The target is a Micromonospora protein containing a cell wall-active antibiotics response LiaF-like C-terminal domain. Its site consists mostly of loops rich in glycine, alanine, serine and threonine.

Target sequence: MRTAPLAGRQAGTFVLADGLSSFDLRVADLGDDLYRISSPAGSGVAARPTVQGETVRLGLVETGASGTRAVRVLLNERVAWRLQLVGGVSGQVLDLTRARLLGVELAGGSTRTDLVLPAVSGGTMTVRLTGGTSQLDIRVPGTPPVRVRAGAGAGSVVVRDERWDGVAAGAVLGTPEWDRATDRIYLDMVAGAGAVTVSSSTR

Starting minibinder, 71 residues: SRREKVEKLIREYEKARKEAKKKGISGSFEVELEERDFILLLSLLPKKGIYSSYLAPELENGRPKAKLYFR

Predicted structure:
């Protein structure tokens, strides 16, 4: 278990710098801890986080063990977070339900990302996909309007009960009310995706 | 080395992509990789500015198959 003191921080950037098979990130009440980071016993990697100012950079070292290369991160909910996931990850779960979220960039390639967003309030919540992926599933409370820019295209995009297949590069998709909404989601897909879903987090 | 192996695969993909672009066709480049090679591939592709690819889960038994699309 790796921790660091909260030290009065009100904003932070979390950077995943290295690659994993399995990555789980959640936001919780951590008291005076800025983060809590661990791996299961026998994992092929161990966490080596560093803190410089408001940036938490998660690097990894090899352990020599043969277990799943996995890391779990808890971030302090009292900090407003920007997430930059640069390392490639086969499968990741990002449960940001309790987050004060400034933005998410999925820069590493992935096969599957399950992303749970907090309720949208006070503007546009932006998710950027700059690494390619097979599947991106986004859940969010309620039904905020969604705009998707498919810069490199997508196999399919589903936003609640709207579906687009064979999405051409450069397409802009969305729900009709986006332009007039104050609380809304922008999914900026610079990289390509196989399947993208945005649904309600009623579960 | 693992890095050299994966970087060679990326160069082969780029060569295939350039050839397809010259001919105005689309297609894919498929390769089976061990897990550590696949994780490294996922990490390196964006650093090399390769954004237009899908990566699909592939074989049973956890053997990933990278499928890099080009047009």
């Amino acid at each position: 278990m790796r921790t660091a003191p909260l030290a009065g921080r009100q904003a932070g950037t979390f950077v995943l710098a290295d690659g994993l098979s399995s990555f789980d990130l959640r936001v919780a009440d951590l008291g005076d801890d800025l983060y809590r980071i661990s791996s299961p016993a026998g994992s092929g990697v161990a966490a080596r986080p560093t803190v410089q100012g408001e940036t938490v950079r998660l690097g990894l070292v090899e352990t020599g063990a043969s277990g799943t290369r996995a890391v779990r991160v808890l971030l302090n909910e009292r900090v407003a977070w920007r997430l930059q996931l640069v390392g490639g990850v086969s499968g990741q779960v990002l449960d940001l339900t309790r987050a004060r979220l400034l933005g998410v960039e999925l820069a590493g390639g992935s096969t599957r990302t399950d992303l749970v967003l907090p309720a949208v309030s006070g503007g546009t919540m932006t998710v950027r996909l700059t690494g390619g992926t097979s599947q991106l599933d986004i859940r969010v409370p309620g039904t905020p309007p969604v705009r998707v820019r498919a810069g490199a295209g997508a196999g399919s995009v589903v936003v609640r009960d709207e579906r687009w297949d064979g999405v051409a590069a450069g397409a802009v998709l969305g729900t009709p009310e986006w332009d007039r909404a104050t609380d809304r989601i922008y999914l900026d897909m610079v990289a390509g995706a196989g399947a993208v879903t945005v649904s309600s987090s009623t579960r | 080395s693992r890095r050299e192996k994966v970087e060679k695969l990326i160069r082969e993909y780029e060569k295939a992509r350039k050839e397809a672009k010259k001919k105005g066709i689309s297609g894919s480049f498929e390769v089976e990789l061990e897990e550590r090679d696949f994780i490294l591939l996922l990490s390196l592709l964006p650093k090399k500015g390769i954004y237009s690819s899908y990566l699909a889960p592939e074989l049973e038994n956890g053997r990933p198959k990278a499928k890099l699309y080009f047009r």

All structures here are generated computationally, and the effects on binding are predicted from them, not measured.

At the start, the binder's second helix lies across the target loops bearing Ser21, Gly88 and Gly109, while binder residues Tyr51 to Ala56 reach those bearing Ser134 and Gly192. Each design is made from the best so far, called the parent sequence.

L42V+L55F leaves predicted affinity about unchanged. In the binder's helix, Val42 keeps leucine's contacts with target Gly88 and Gly109, including the backbone hydrogen bond to Gly109, but no longer reaches Ser110. In the second strand, Phe55 only grazes target Ser134, to which Leu55 made a backbone hydrogen bond. A new bond from binder Glu35 to target Ser90 may offset the losses. The parent sequence stays.

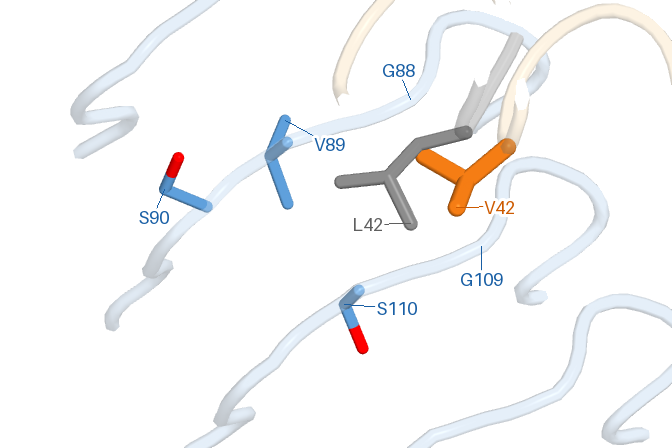
L42V near target Gly88, Gly109 and Ser110, with the old side chain gray, the new one orange and target residues blue. The close-ups each come from a single predicted structure, whose polar contacts are dashed; the discussion ignores those that don't recur across predictions.

Between the parent sequence and I39M+P46V, the better predicted binder is the parent, by far. Its helix residue Ile39 rests against target Gly19, Leu20 and Ser21, and its Pro46 against target Ala107 and Gly108. The variant cannot be placed reliably, so neither replacement can be singled out.

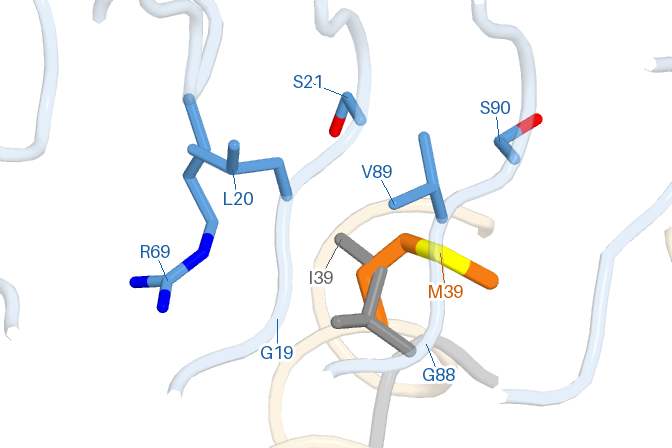
I39M near target Gly19, Leu20 and Ser21.

The design carrying E35Y+R36E is predicted to bind far worse than the parent sequence. In the parent's helix, Glu35 hydrogen-bonds to target Ser21, and Arg36 forms a salt bridge with target Glu62 while lying against target Arg69. No dependable complex emerges for the variant. Facing Glu62 with a negative charge is a plausible cost, though the bulky tyrosine may also matter.

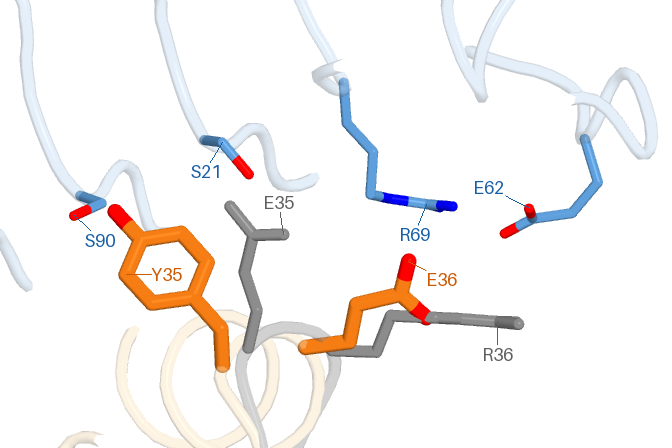
E35Y+R36E laid onto the parent's pose, near target Ser21, Glu62, Arg69 and Ser90.

With I39L+P46M+L55Y+A56R, the complex is expected to be much looser. These replacements alter the helix contacts of binder Ile39 and Pro46 and enlarge binder residues 55 and 56, whose backbones bond to target Ser134 in the parent. The variant's position is too uncertain to reveal a cause.

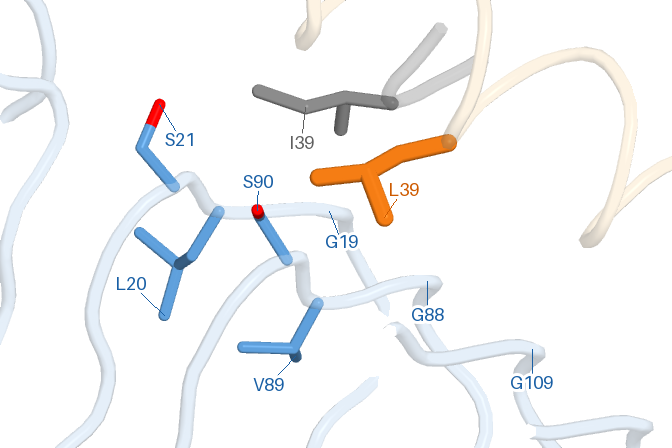
I39L laid onto the parent's pose, near target Gly19, Leu20 and Ser21.

S53V+Y54L raises predicted affinity. In the binder's second strand, Tyr54 hydrogen-bonds to the backbones of target Gly153, Ala154 and Ala193 and lies along Gly192 to Gly194, whereas Leu54 just brushes target Thr133 and Ser134. Binder residue 53 makes only light contact before and after. The contacts do not explain the gain, although valine's preference for strands might contribute. This design becomes the parent sequence.

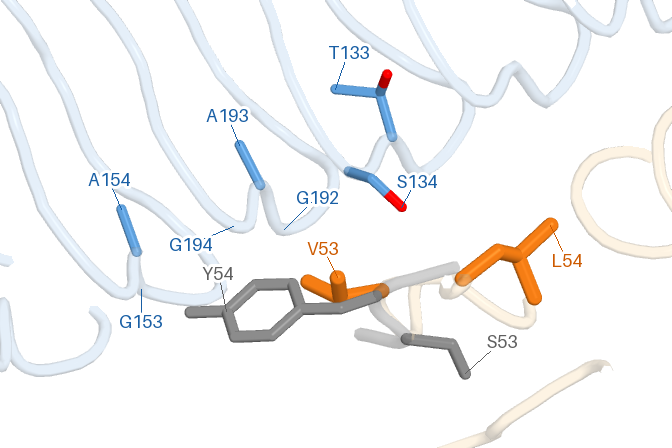
S53V+Y54L near target Thr133, Ser134, Ala154 and Gly192.

Of the parent sequence and its P64A variant, the variant is predicted to bind better. Neither side chain, in the binder's fourth strand, has a lasting contact with the target. However, binder Leu54 now settles against target Thr133 and makes a backbone hydrogen bond with target Ser134. Removing proline restores a backbone NH, which may help the strands organize. P64A is carried forward.

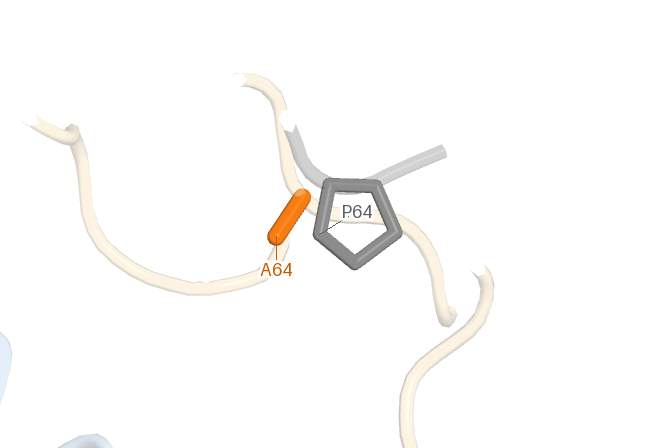
P64A, with no target residue close enough to be drawn.

The design with S52V+L59I outperforms the parent sequence in modelled binding. Binder Ser52, in a loop, only skims target Gly132 and Gly192, while Val52 takes over the backbone hydrogen bond to Gly192 from binder Tyr51. In the third strand, Ile59 touches target Ser90 as leucine does. Binder Glu35 gains a bond to Ser90, and binder Phe38 and Pro46 gain contacts with target Thr111 and Thr130 respectively, though some helix packing on target Gly88 and Gly108 goes. The benefit may come from this reseating, and both replacements are kept.

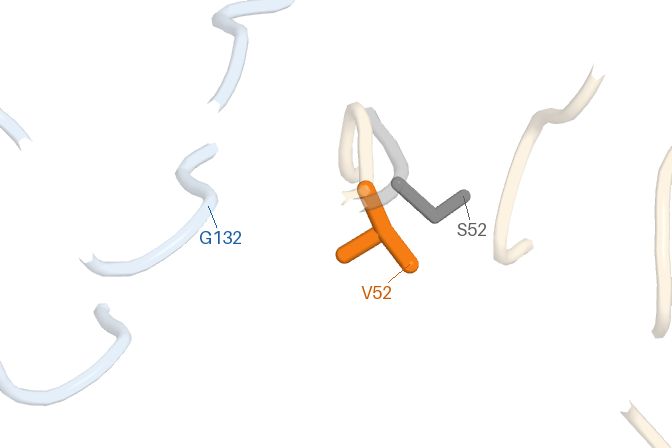
S52V near target Gly132.

The complex bearing E35K+R36S+I39V+Y51M is computed to be far looser than the parent's. The replacements reverse the binder's charge beside target Ser21 and Ser90, remove the partner of target Glu62, shorten the side chain on target Leu20, and take away the ring on target Thr130, Val190 and Ala191. Without a trustworthy pose, their separate costs are unknown.

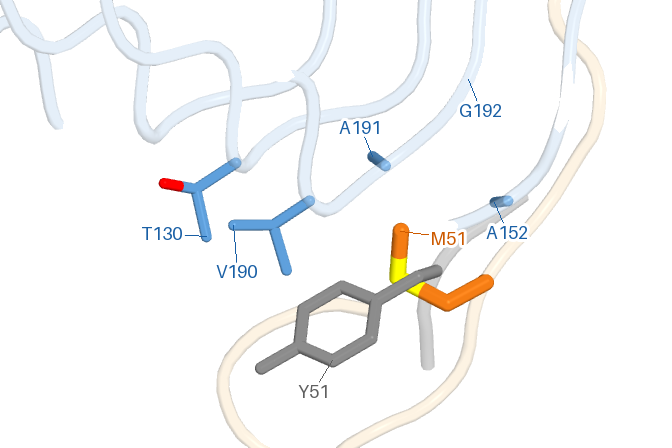
Y51M laid onto the parent's pose, near target Thr130, Val190 and Ala191.

I59N lowers predicted affinity. Binder Ile59 leans on target Ser90, but Asn59 holds no steady contact. The bond from binder Glu35 to Ser90 and the contact of binder Pro46 with target Thr130 also disappear. A hydrophobic side chain the size of leucine or isoleucine here seems to help seat the helix.

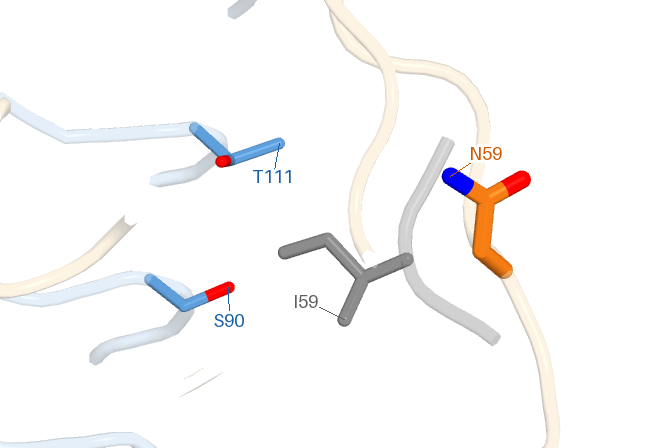
I59N near target Ser90 and Thr111.

Set against L54K, the parent sequence is much the stronger predicted binder. Its Leu54 nestles among target Thr111, Thr133 and Ser134, with a backbone hydrogen bond to Thr133. Lys54 keeps none of this, and binder Val52 loses its bond to target Gly192. This single replacement suggests that the threonine methyl groups suit a compact nonpolar partner better than a flexible, charged one that favors water.

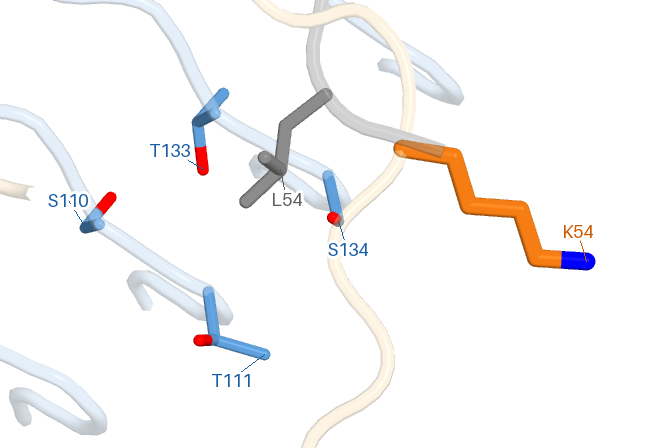
L54K near target Thr111, Thr133 and Ser134.

Carrying L42M+Y51L, the binder falls far short of the parent sequence in predicted binding. Met42 retains the backbone bond with target Gly109 but trades contact with Ser110 for Gly88. Leu51 reaches only target Val190, where tyrosine also covers Thr130 and Ala191, and binder Pro46 leaves target Thr130 and Gly131. Losing the broad ring may loosen this patch, but the methionine could share responsibility.

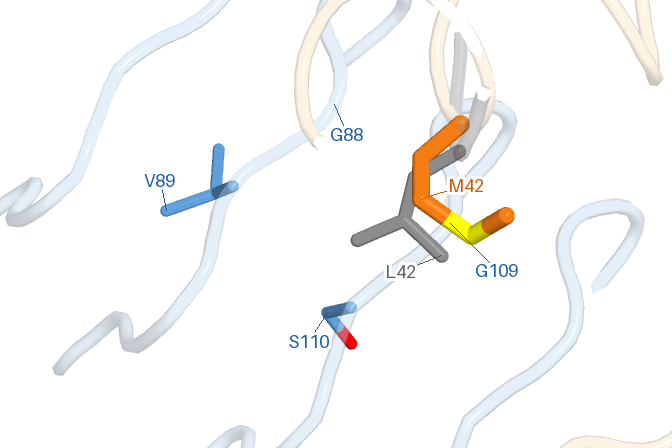
L42M near target Gly88, Gly109 and Ser110.

With I39L+L54M, the modelled complex is much looser than the parent's. Binder Leu39 still meets target Leu20 but exchanges Gly19 and Ser21 for Val89. Binder Met54 leaves target Thr111, Thr133 and Ser134 for Gly194, and binder Phe38 also loses Thr111. New backbone bonds from binder Val53 and Leu55 apparently do not compensate. Both replacements are hydrophobic, which suggests that shape matters at one or both positions.

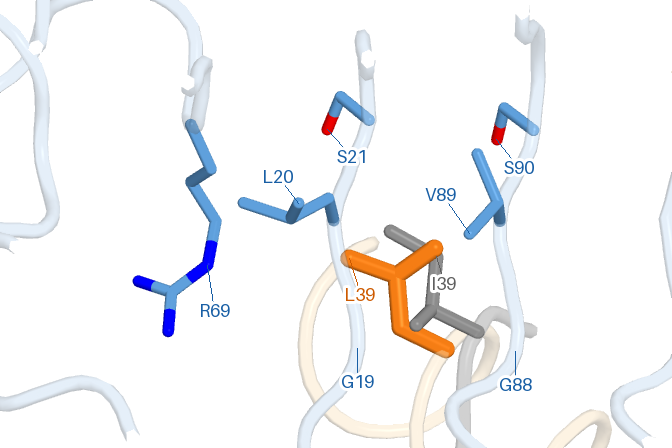
I39L near target Gly19, Leu20, Ser21 and Val89.

E35L+L55A sharply lowers predicted affinity. Binder Leu35 touches target Ser21 but cannot make glutamate's hydrogen bonds to Ser21 and Ser90. Binder residue 55 stays peripheral, shifting from target Gly194 to Ser134, while binder Val52 and Leu54 lose their backbone bonds to the target. The missing carboxylate is a likely cause, though alanine may also weaken the strand.

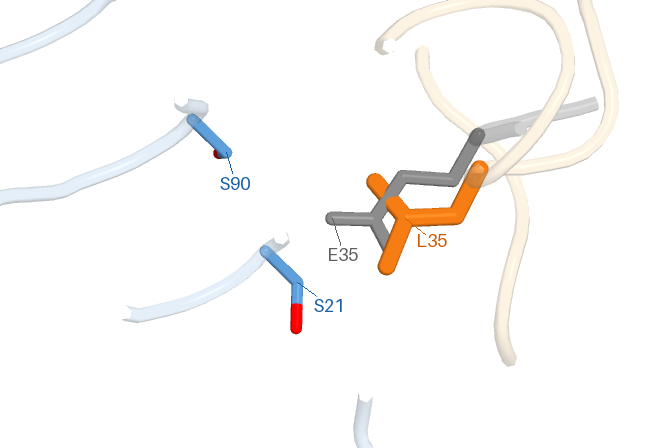
E35L near target Ser21 and Ser90.

Between F38P+I39L+L54I+I59T and the parent sequence, the predictions strongly favor the parent. There, binder Phe38 and Leu54 share target Thr111, Ile39 covers target Gly19 to Ser21, and Ile59 meets target Ser90. The variant has no reliable binding arrangement. Proline may distort the helix, but its effect is not isolated.

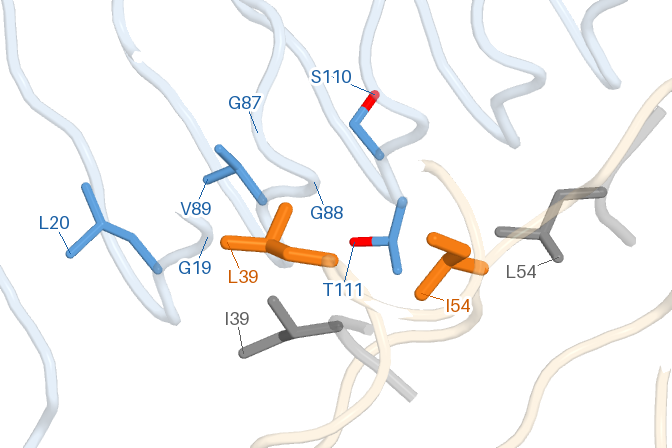
I39L+L54I laid onto the parent's pose, near target Gly19, Leu20, Ser110 and Thr111.

The design carrying R36Q+L55I+A56V+I59V greatly underperforms the parent sequence in computed binding. Binder Gln36 stays against target Arg69 but loses the salt bridge to Glu62, and the shorter Val59 no longer reaches target Ser90. Binder Ile55 gains contact with target Gly132 and a backbone bond to Ser134, which binder residue 56 still only grazes. The losses appear to outweigh both these gains and any relief of repulsion from Arg69.

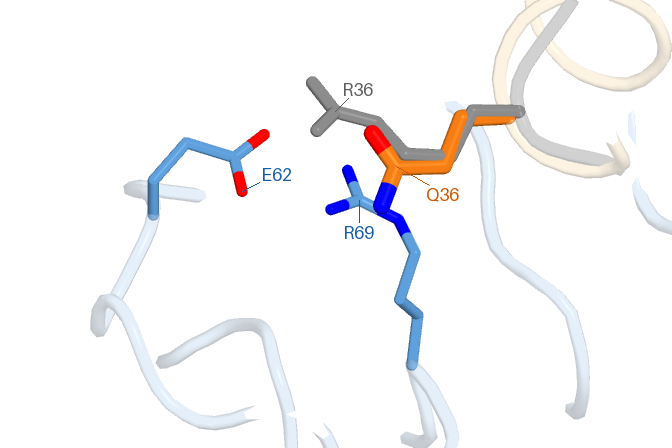
R36Q near target Glu62 and Arg69.

The complex formed with E34P+S43T+A56L+R71M is predicted to be tighter than the parent's. At the binder's C-terminus, Met71 rests on target Ala168, a nonpolar match where arginine has no steady contact. In the helix, Thr43 preserves serine's hydrogen bond to the backbone of target Gly88. Binder residue 34, just before the helix, remains off the target, and residue 56 still brushes target Ser134. Met71 offers the visible explanation, but any of the four may contribute, and all are kept.

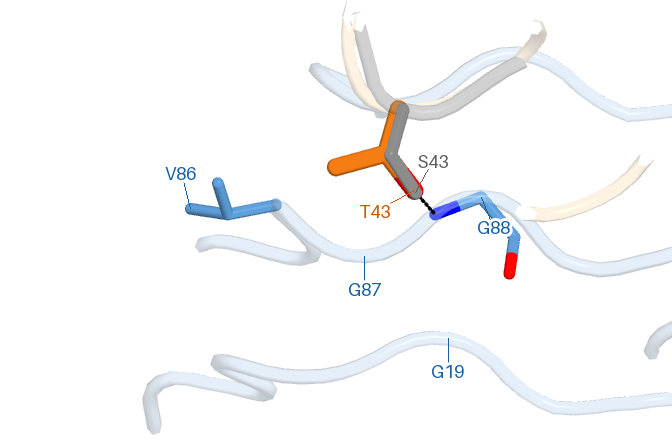
S43T near target Gly19, Val86, Gly87 and Gly88.

This design is the best overall and is predicted to bind far better than the starting binder, with a confidently modelled interface. It carries E34P+S43T+S52V+S53V+Y54L+A56L+L59I+P64A+R71M.

Final sequence: SRREKVEKLIREYEKARKEAKKKGISGSFEVELPERDFILLLTLLPKKGIYVVLLLPEIENGRAKAKLYFM

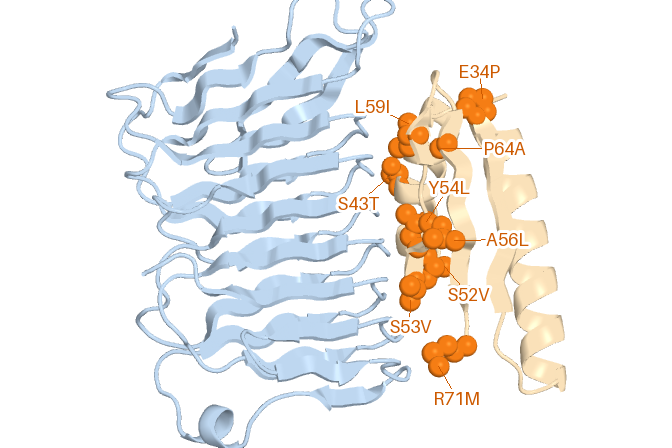
The whole final complex, with the target pale blue, the binder pale orange and side chains that differ from the start as orange spheres.

The predictions favor a binder that fits nonpolar side chains closely against the target's small loop residues and hydrogen-bonds to their backbone. On the binder's helix, they favor Glu35 for target Ser21 and Ser90, Arg36 for target Glu62, Phe38 on target Thr111, and branched Ile39 on target Gly19 to Ser21. Leucine at 42, where valine also appears tolerable, a small hydroxyl side chain at 43 and Pro46 complete that face.

Beyond the helix, they favor aromatic Tyr51, valines at 52 and 53 by target Gly192, Leu54 between target Thr111 and Thr133, and isoleucine or leucine at 59 against target Ser90. Alanine is preferred to proline at binder position 64, away from the interface, and Met71 may add a useful contact.

The clearest things to avoid in the binder are lysine at 54 and asparagine at 59, each predicted to weaken binding on its own. Every design that replaces binder Glu35, Arg36, Phe38, Ile39, Pro46 or Tyr51 is also predicted to be far worse, though always alongside other replacements, so their individual importance is less certain.